# Side chains at the interface of a minibinder and a sarcosine oxidase gamma subunit

## The target and its site

The target is a protein of the sarcosine oxidase subunit gamma family from Alphaproteobacteria, possibly a single domain of it.

Target sequence: MLEAKEVSRRDEAAPALDEVTIRLLPRSARFSLRLRPAEAKRLGRVADFALDQDINRLVATGERRSLRLGPDDWLLLAPEAGSEAIAEEIGSGLAGVFHALVDIGHREIAFEIAGQAGARVINSGCPLDLADAAFPAGSATRTLLAKAEIVLARPGEAPLWRVECGRSFAAYVEGWLTEAAAAVNGRR

The starting design is a minibinder of 63 residues.

Starting sequence: DDDDDDLEEILEEYKDKIDVEENDDGSLSIEYSKNGKSFPQQFFYKKDKKQIKKFLENAEKMF

In silico complex, binder last:
């Protein structure tokens, strides 16, 4: 699988995030969890993944991230190492609870968009209002980037966004983001 | 209340292009469709009426 692009040590000294960069993220453990809202509220969390956040919120506990994408729909992200153990932790924590857990780590990829103008790059193909008031830190949602269905997330206050898509759309999404970033960076 | 009234006007303006459901927690699920294509279902709380309006306007332009 593709590795994250390694940046030189001198990139840390460059002007902070003036240019928008697109980076393929390393492989992650990814699970689709379907669970009844009442159970999610009752349990609060499972295996350090939050379940009781509002819809369209991302909650992190250490390196484990829970993105609630609908009333009964979570995307659970963690470092790739230990994927089987994480699935077992979730299954044990949901023992006796009706749910569906699917490992989708092999079917999805993610890009990181970094830079002060990252929202402009994403908005070239995504119609959502990405201003801080409408898409604050901790936002996560299903949306479109042009023709591609994606999951868009803003993990924190830094100008960083995560775009997750199916592998079949990887080249399309990467091409779109790269061209939009080039336009914003003035490389046309 | 005033928010609810304004929200109803926003939703009425797009009534032929959206399917709206209210969830148990009072939030709204909105699916925008035009010419047989659908935007992924979006979830809003009723207090977010500016965001709902902006989404609908932008979806209209996209489709």
């Amino acid at each position: 699988m593709l590795e994250a692009k390694e940046v030189s040590r001198r990139d840390e000294a460059a002007p902070a995030l003036d240019e928008v960069t697109i980076r393929l993220l390393p492989r992650s453990a990814r699970f689709s969890l379907r669970l009844r809202p009442a159970e999610a509220k009752r349990l609060g969390r499972v295996a350090d993944f939050a379940l009781d956040q509002d819809i369209n919120r991302l909650v992190a506990t250490g390196e484990r991230r829970s993105l609630r994408l609908g009333p009964d729909d979570w995307l659970l992200l963690a470092p790739e190492a230990g994927s089987e153990a994480i699935a077992e932790e979730i299954g044990s924590g949901l023992a006796g609870v009706f749910h569906a857990l699917v490992d989708i780590g092999h079917r999805e990829i993610a890009f990181e968009i970094a830079g002060q103008a990252g929202a402009r790059v994403i908005n070239s193909g995504c119609p959502l209002d990405l201003a801080d008031a409408a898409f604050p830190a901790g936002s996560a949602t299903r949306t479109l980037l042009a023709k591609a269905e994606i999951v868009l997330a803003r993990p924190g206050e830094a100008p960083l966004w995560r775009v997750e898509c199916g592998r079949s759309f990887a080249a399309y999404v990467e091409g779109w983001l790269t061209e939009a970033a080039a336009a914003v960076n003035g490389r046309r | 209340d005033d928010d609810d009234d304004d929200l109803e006007e926003i939703l009425e303006e797009y009534k032929d292009k959206i399917d709206v459901e209210e969830n148990d927690d009072g939030s709204l699920s909105i699916e925008y469709s035009k010419n047989g294509k659908s935007f992924p279902q979006q979830f809003f709380y009723k207090k977010d009426k500016k965001q709902i309006k902006k989404f609908l306007e932008n979806a209209e332009k996209m489709f």

The site consists mostly of strands and loops. On one side lie target I55, L69, G70 and P71. On the other lie the target's loop from P127 to D129 and its strand from T141 to L144.

Every structure and every effect on binding described here is computed, not measured. Each mutant is made from the best design so far, called the template, and compared with it. All replacements are in the binder.

## Helix 2 and neighbouring contacts

The first mutant is K54R. Binder K54, in helix 2, lies against target D129 and forms a salt bridge with it. The replacement is predicted to be harmless but no help, so the template stays. Arginine keeps both interactions, suggesting that either long, positive side chain can serve this aspartate.

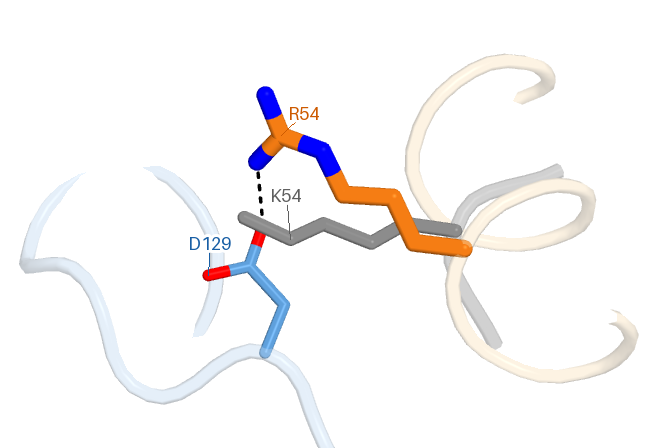
K54R near target D129, with the old side chain in gray, the new one in orange and target residues in blue. The close-ups each come from a single predicted structure, whose polar contacts are dashed; the description keeps to bonds found in a majority of the models.

Q51Y changes a glutamine in the same helix that rests on target A134. Predicted binding is about the same, and the glutamine stays. Tyrosine also rests on A134, so its larger ring apparently finds nothing more to use.

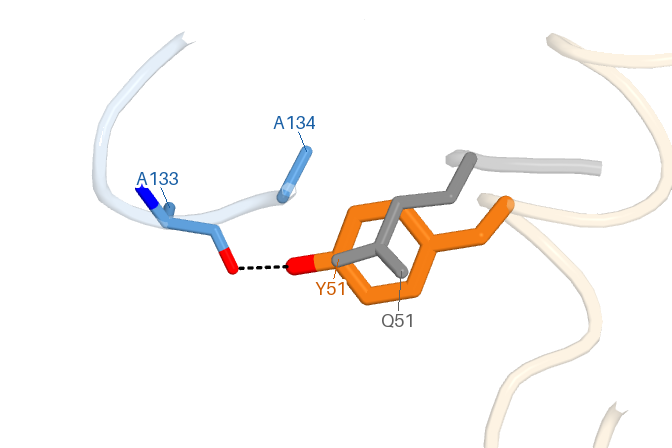
Q51Y with target A133 and A134.

Next come N23M, Q42E and M62I together. Binder N23, in strand 1, touches target P71; Q42, in strand 3, hydrogen-bonds to the backbone of target R142; and the loop residue M62 contacts target P127, L144 and A146. This mutant is predicted to bind far worse. It has no reliable placement on the target, and the loss cannot be assigned to any one replacement.

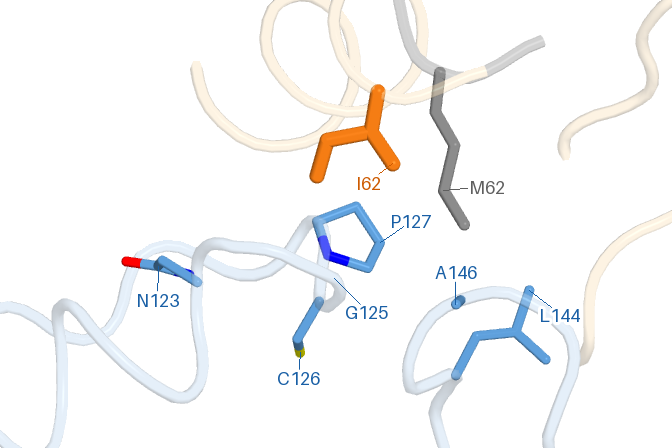
M62I with target N123, G125, C126, P127, L144 and A146.

N58F replaces a helix 2 asparagine that sits against target P127 and hydrogen-bonds to its backbone. The change is predicted to be harmful. The complex is too uncertain to inspect, but a phenylalanine side chain cannot donate that hydrogen bond, which is a plausible cause.

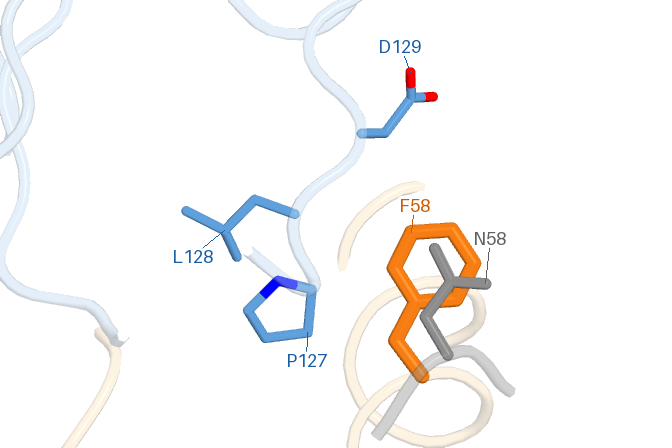
N58F with target P127, L128 and D129.

## Strand 3 and the patch around target P71

F43Q, Q51F and K54H form the next mutant. Binder F43, in strand 3, covers target I55, L69, G70 and P71, while Q51 meets target A134 and K54 pairs with target D129. The combination is predicted to be very harmful, and its position on the target is unresolved. Putting a polar amide on a nonpolar patch may contribute, as may trading lysine for the mostly uncharged histidine.

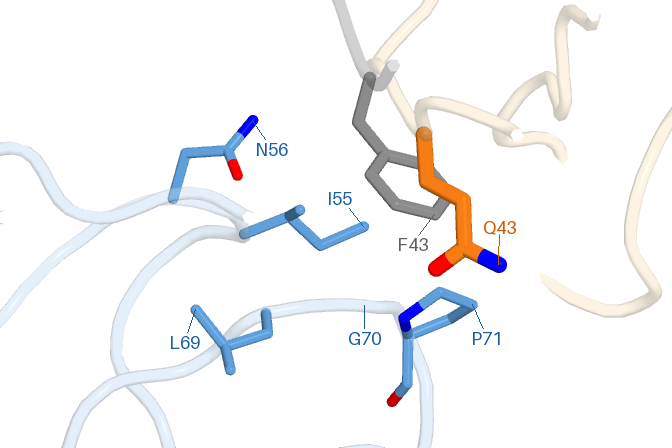
F43Q with target I55, N56, L69, G70 and P71.

F43D changes only the ring that covers this patch. The mutant is predicted to bind much worse, with no dependable arrangement of the two chains. Aspartate is short and charged, so it probably covers little of the patch and would be costly to remove from water.

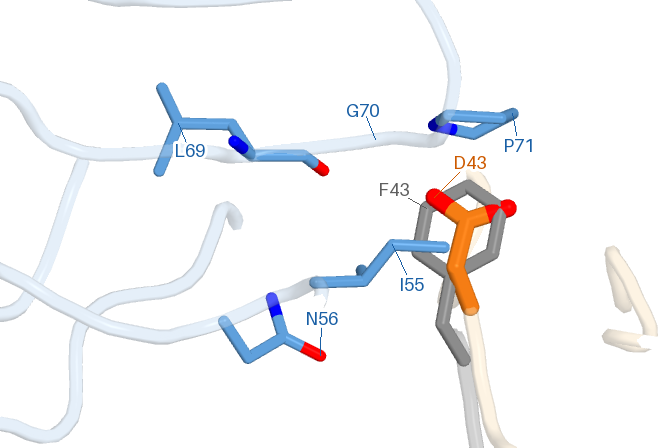
F43D with target I55, N56, L69, G70 and P71.

Another mutant combines N23K, F43Q and M62F. Binder N23 and F43 both touch target P71, and M62 lies across the site by target P127, L144 and A146. Here the prediction is for far worse binding, without a trustworthy complex. Losing the ring at 43 is a reasonable suspect, though the other replacements could also matter.

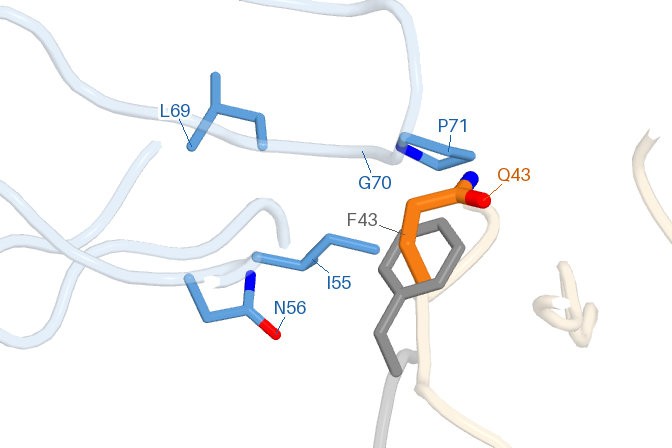
F43Q with target I55, N56, L69, G70 and P71.

## Target L128 and the two sides of the site

F55N replaces a helix 2 phenylalanine that presses against target L128. It is predicted to be harmful. Asparagine only grazes L128, and binder M62 loses its contact with target A146. A small polar group seems a poor partner for the leucine, and may leave this end of the binder less well seated.

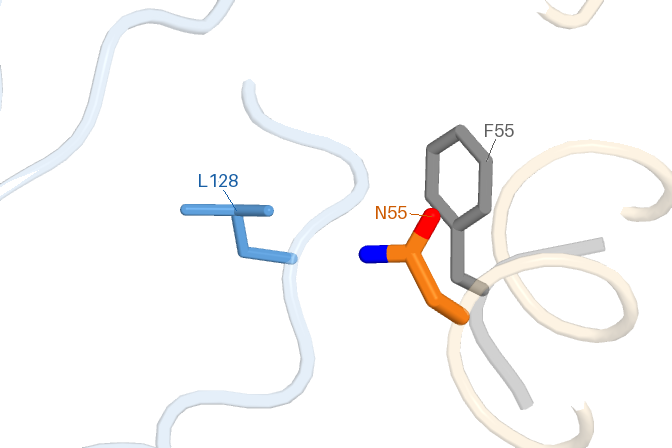
F55N with target L128.

F39L, Q42K and M62N are made together. The binder's loop residue F39 touches target P127, L128, T143 and L144; Q42 bonds to the backbone of target R142; and M62 shares P127 and L144 with F39. This set is predicted to bind far worse, and no clear binding position emerges. Reduced nonpolar cover or a positive charge near target R142 could be responsible, but the effects cannot be separated.

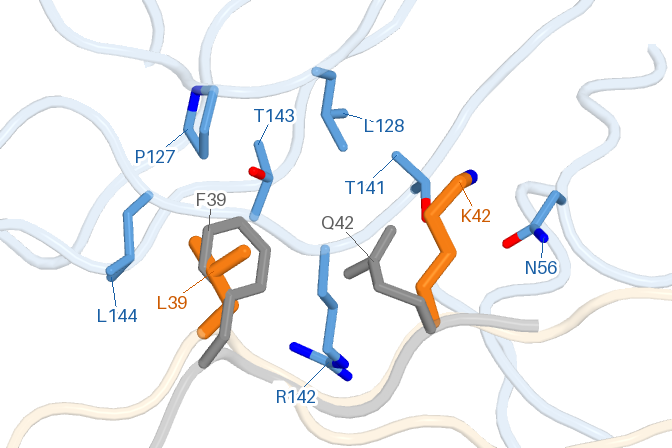
F39L and Q42K with target N56, P127, L128, T141, R142, T143 and L144.

F43R returns to the ring over target I55, L69, G70 and P71. The replacement is predicted to be strongly harmful and leaves the placement uncertain. Arginine is large, so bulk alone appears insufficient. With either sign of charge faring badly, the patch probably needs an uncharged partner.

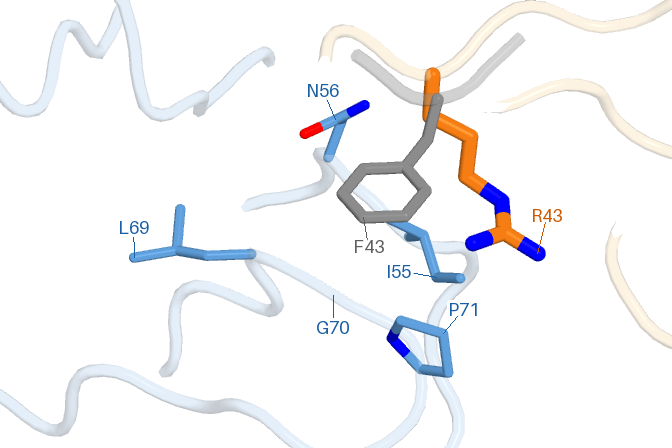
F43R with target I55, N56, L69, G70 and P71.

The next mutant carries F43I, Q51L and K54R, at the binder residues facing the target's P71 patch, A134 and D129 respectively. It is predicted to bind worse, and its contacts cannot be read with confidence. K54R was harmless alone, which directs suspicion to the other two. A branched isoleucine may cover the patch less well than a flat ring, although Q51L is not ruled out.

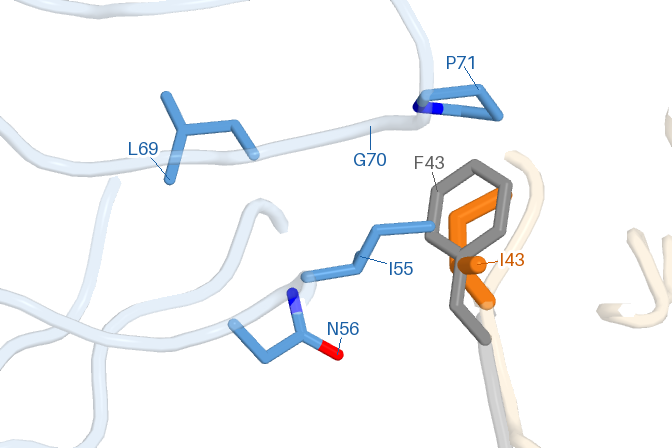
F43I with target I55, N56, L69, G70 and P71.

F55Y adds a hydroxyl to the ring that lies against target L128. This mutant is predicted to bind far better and becomes the template. Tyrosine keeps L128 and also reaches target P127. Binder Q42 now touches L128 and hydrogen-bonds to target T141 instead of the R142 backbone, while binder F39 loses target T143.

Taken with F55N, this suggests that the ring supplies useful packing and that tyrosine extends it. No hydrogen bond from the new hydroxyl to the target is seen, so the gain may come from a closer overall fit.

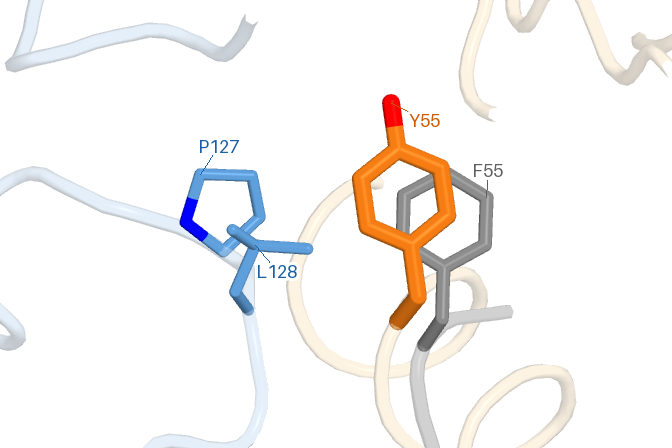
F55Y with target P127 and L128.

## The rim and the centre of the interface

S27T alters a serine in binder strand 2 that only brushes target I55. The mutant is predicted to bind worse than the new template. Threonine brushes I55 just as lightly, so the contacts do not explain the loss.

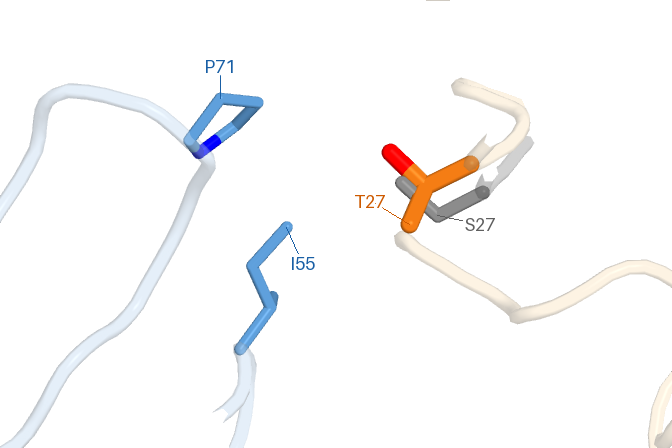
S27T with target I55 and P71.

F39L, P40T and Q42S change a short stretch of the binder. In the template, F39 contacts target P127 and L144, P40 contacts target T143, L144 and E149, and Q42 touches target L128 and bonds to target T141. Together they are predicted to be very harmful, with no credible complex. Less packing, a more flexible loop and a serine too short to reach T141 are all possible causes.

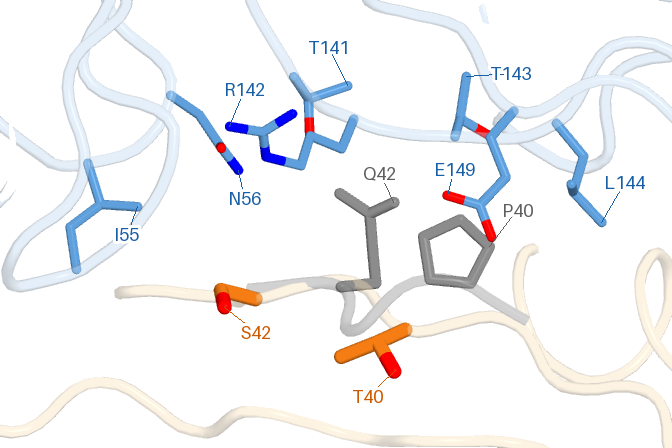
Q42S and P40T, laid onto the template's pose, with target I55, N56, T141, R142, T143, L144 and E149.

D25K, F43A and K54E come next. The binder's loop residue D25 grazes target I55, and K54 lies against target D129. Binder F43 covers its usual patch, and in this template its backbone also hydrogen-bonds to target N56. Much worse binding is predicted, and the chains have no well-defined arrangement. Alanine would leave the patch uncovered and glutamate could repel D129, but neither is tested alone.

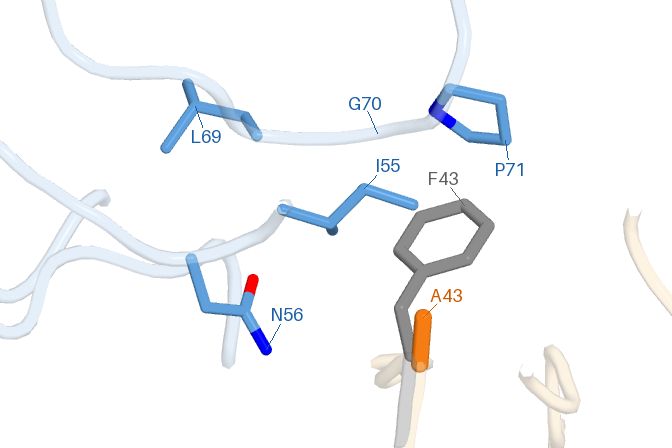
F43A, laid onto the template's pose, with target I55, N56, L69, G70 and P71.

N58L revisits the asparagine bonded to the backbone of target P127. It is predicted to be harmful. Leucine touches target P127 and L128, binder M62 gains target G125 and C126, and binder Q42 regains its bond to the target R142 backbone. The hydrogen bond from position 58 is gone, however. As with N58F, its loss is the likely cost, and the added contacts do not appear to repay it.

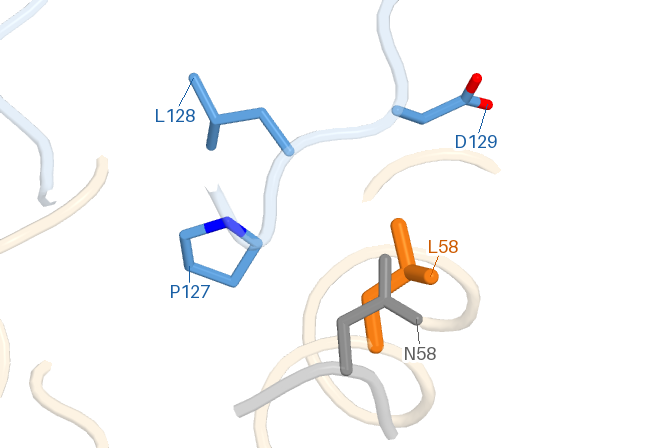
N58L with target P127, L128 and D129.

K37Q removes the charge from a binder loop residue that has no consistent contact with the target. The change is predicted to be neutral and is not kept. Glutamine finds no lasting partner either, which probably explains the indifference.

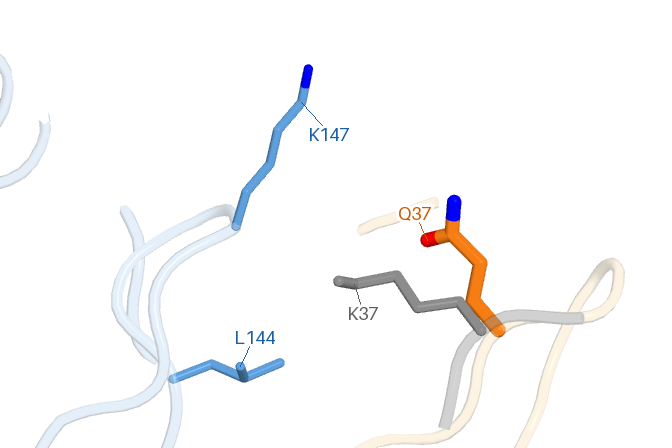
K37Q with target L144 and K147.

Q41T, F43Y and Q51S are introduced together. The binder's loop residue Q41 grazes target R142, F43 covers the target's P71 patch, and Q51 rests on target A134. The combination is predicted to be helpful, and all three replacements enter the template. Binder T41 has no stable target contact, and S51 only skims target D129 and A134. Y43 still covers target I55, L69, G70 and P71, although the backbone bond to N56 is no longer seen. Keeping an aromatic ring probably preserves the packing, but no single replacement can be credited with the gain.

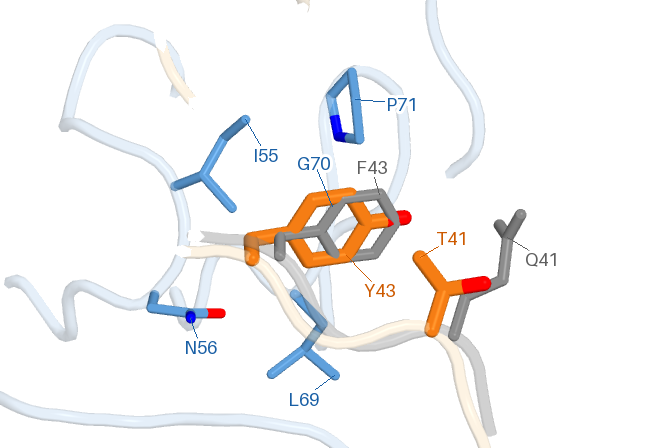
F43Y and Q41T with target I55, N56, L69, G70 and P71.

## The whole interface

The best design overall carries Q41T, F43Y, Q51S and F55Y. It is predicted to bind far better than the starting design, and its interface is modelled with confidence.

Final sequence: DDDDDDLEEILEEYKDKIDVEENDDGSLSIEYSKNGKSFPTQYFYKKDKKSIKKYLENAEKMF

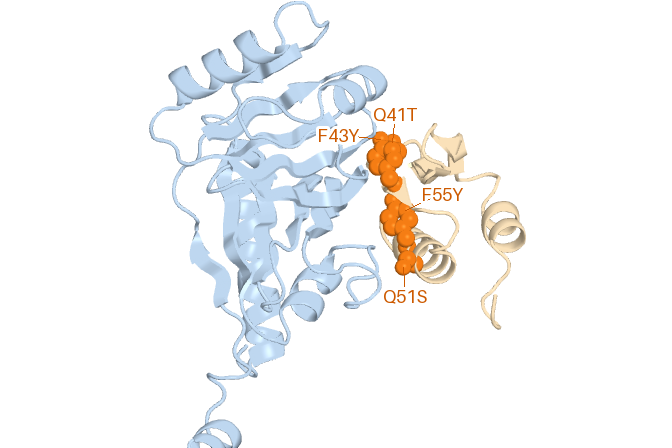
The final complex, with the target in pale blue, the binder in pale orange and side chains that differ from the start as orange spheres.

The predictions favor an aromatic ring on each side of the site: phenylalanine or tyrosine at binder position 43, over target I55, L69, G70 and P71, and tyrosine at 55, against target P127 and L128. They also favor asparagine at 58, which can hydrogen-bond to the target P127 backbone. Lysine or arginine at 54 suits target D129.

Binder F39, P40, M62 and F63 surround target L144, and Q42 bonds to target T141. These are sensible to keep, although F63 is never varied and the others change only in combinations. Positions 37 and 51 appear more tolerant.

The predictions disfavor a charge at 43, and probably any loss of the ring there. They also weigh against a small polar residue at 55, a nonpolar one at 58, and threonine in place of serine at 27.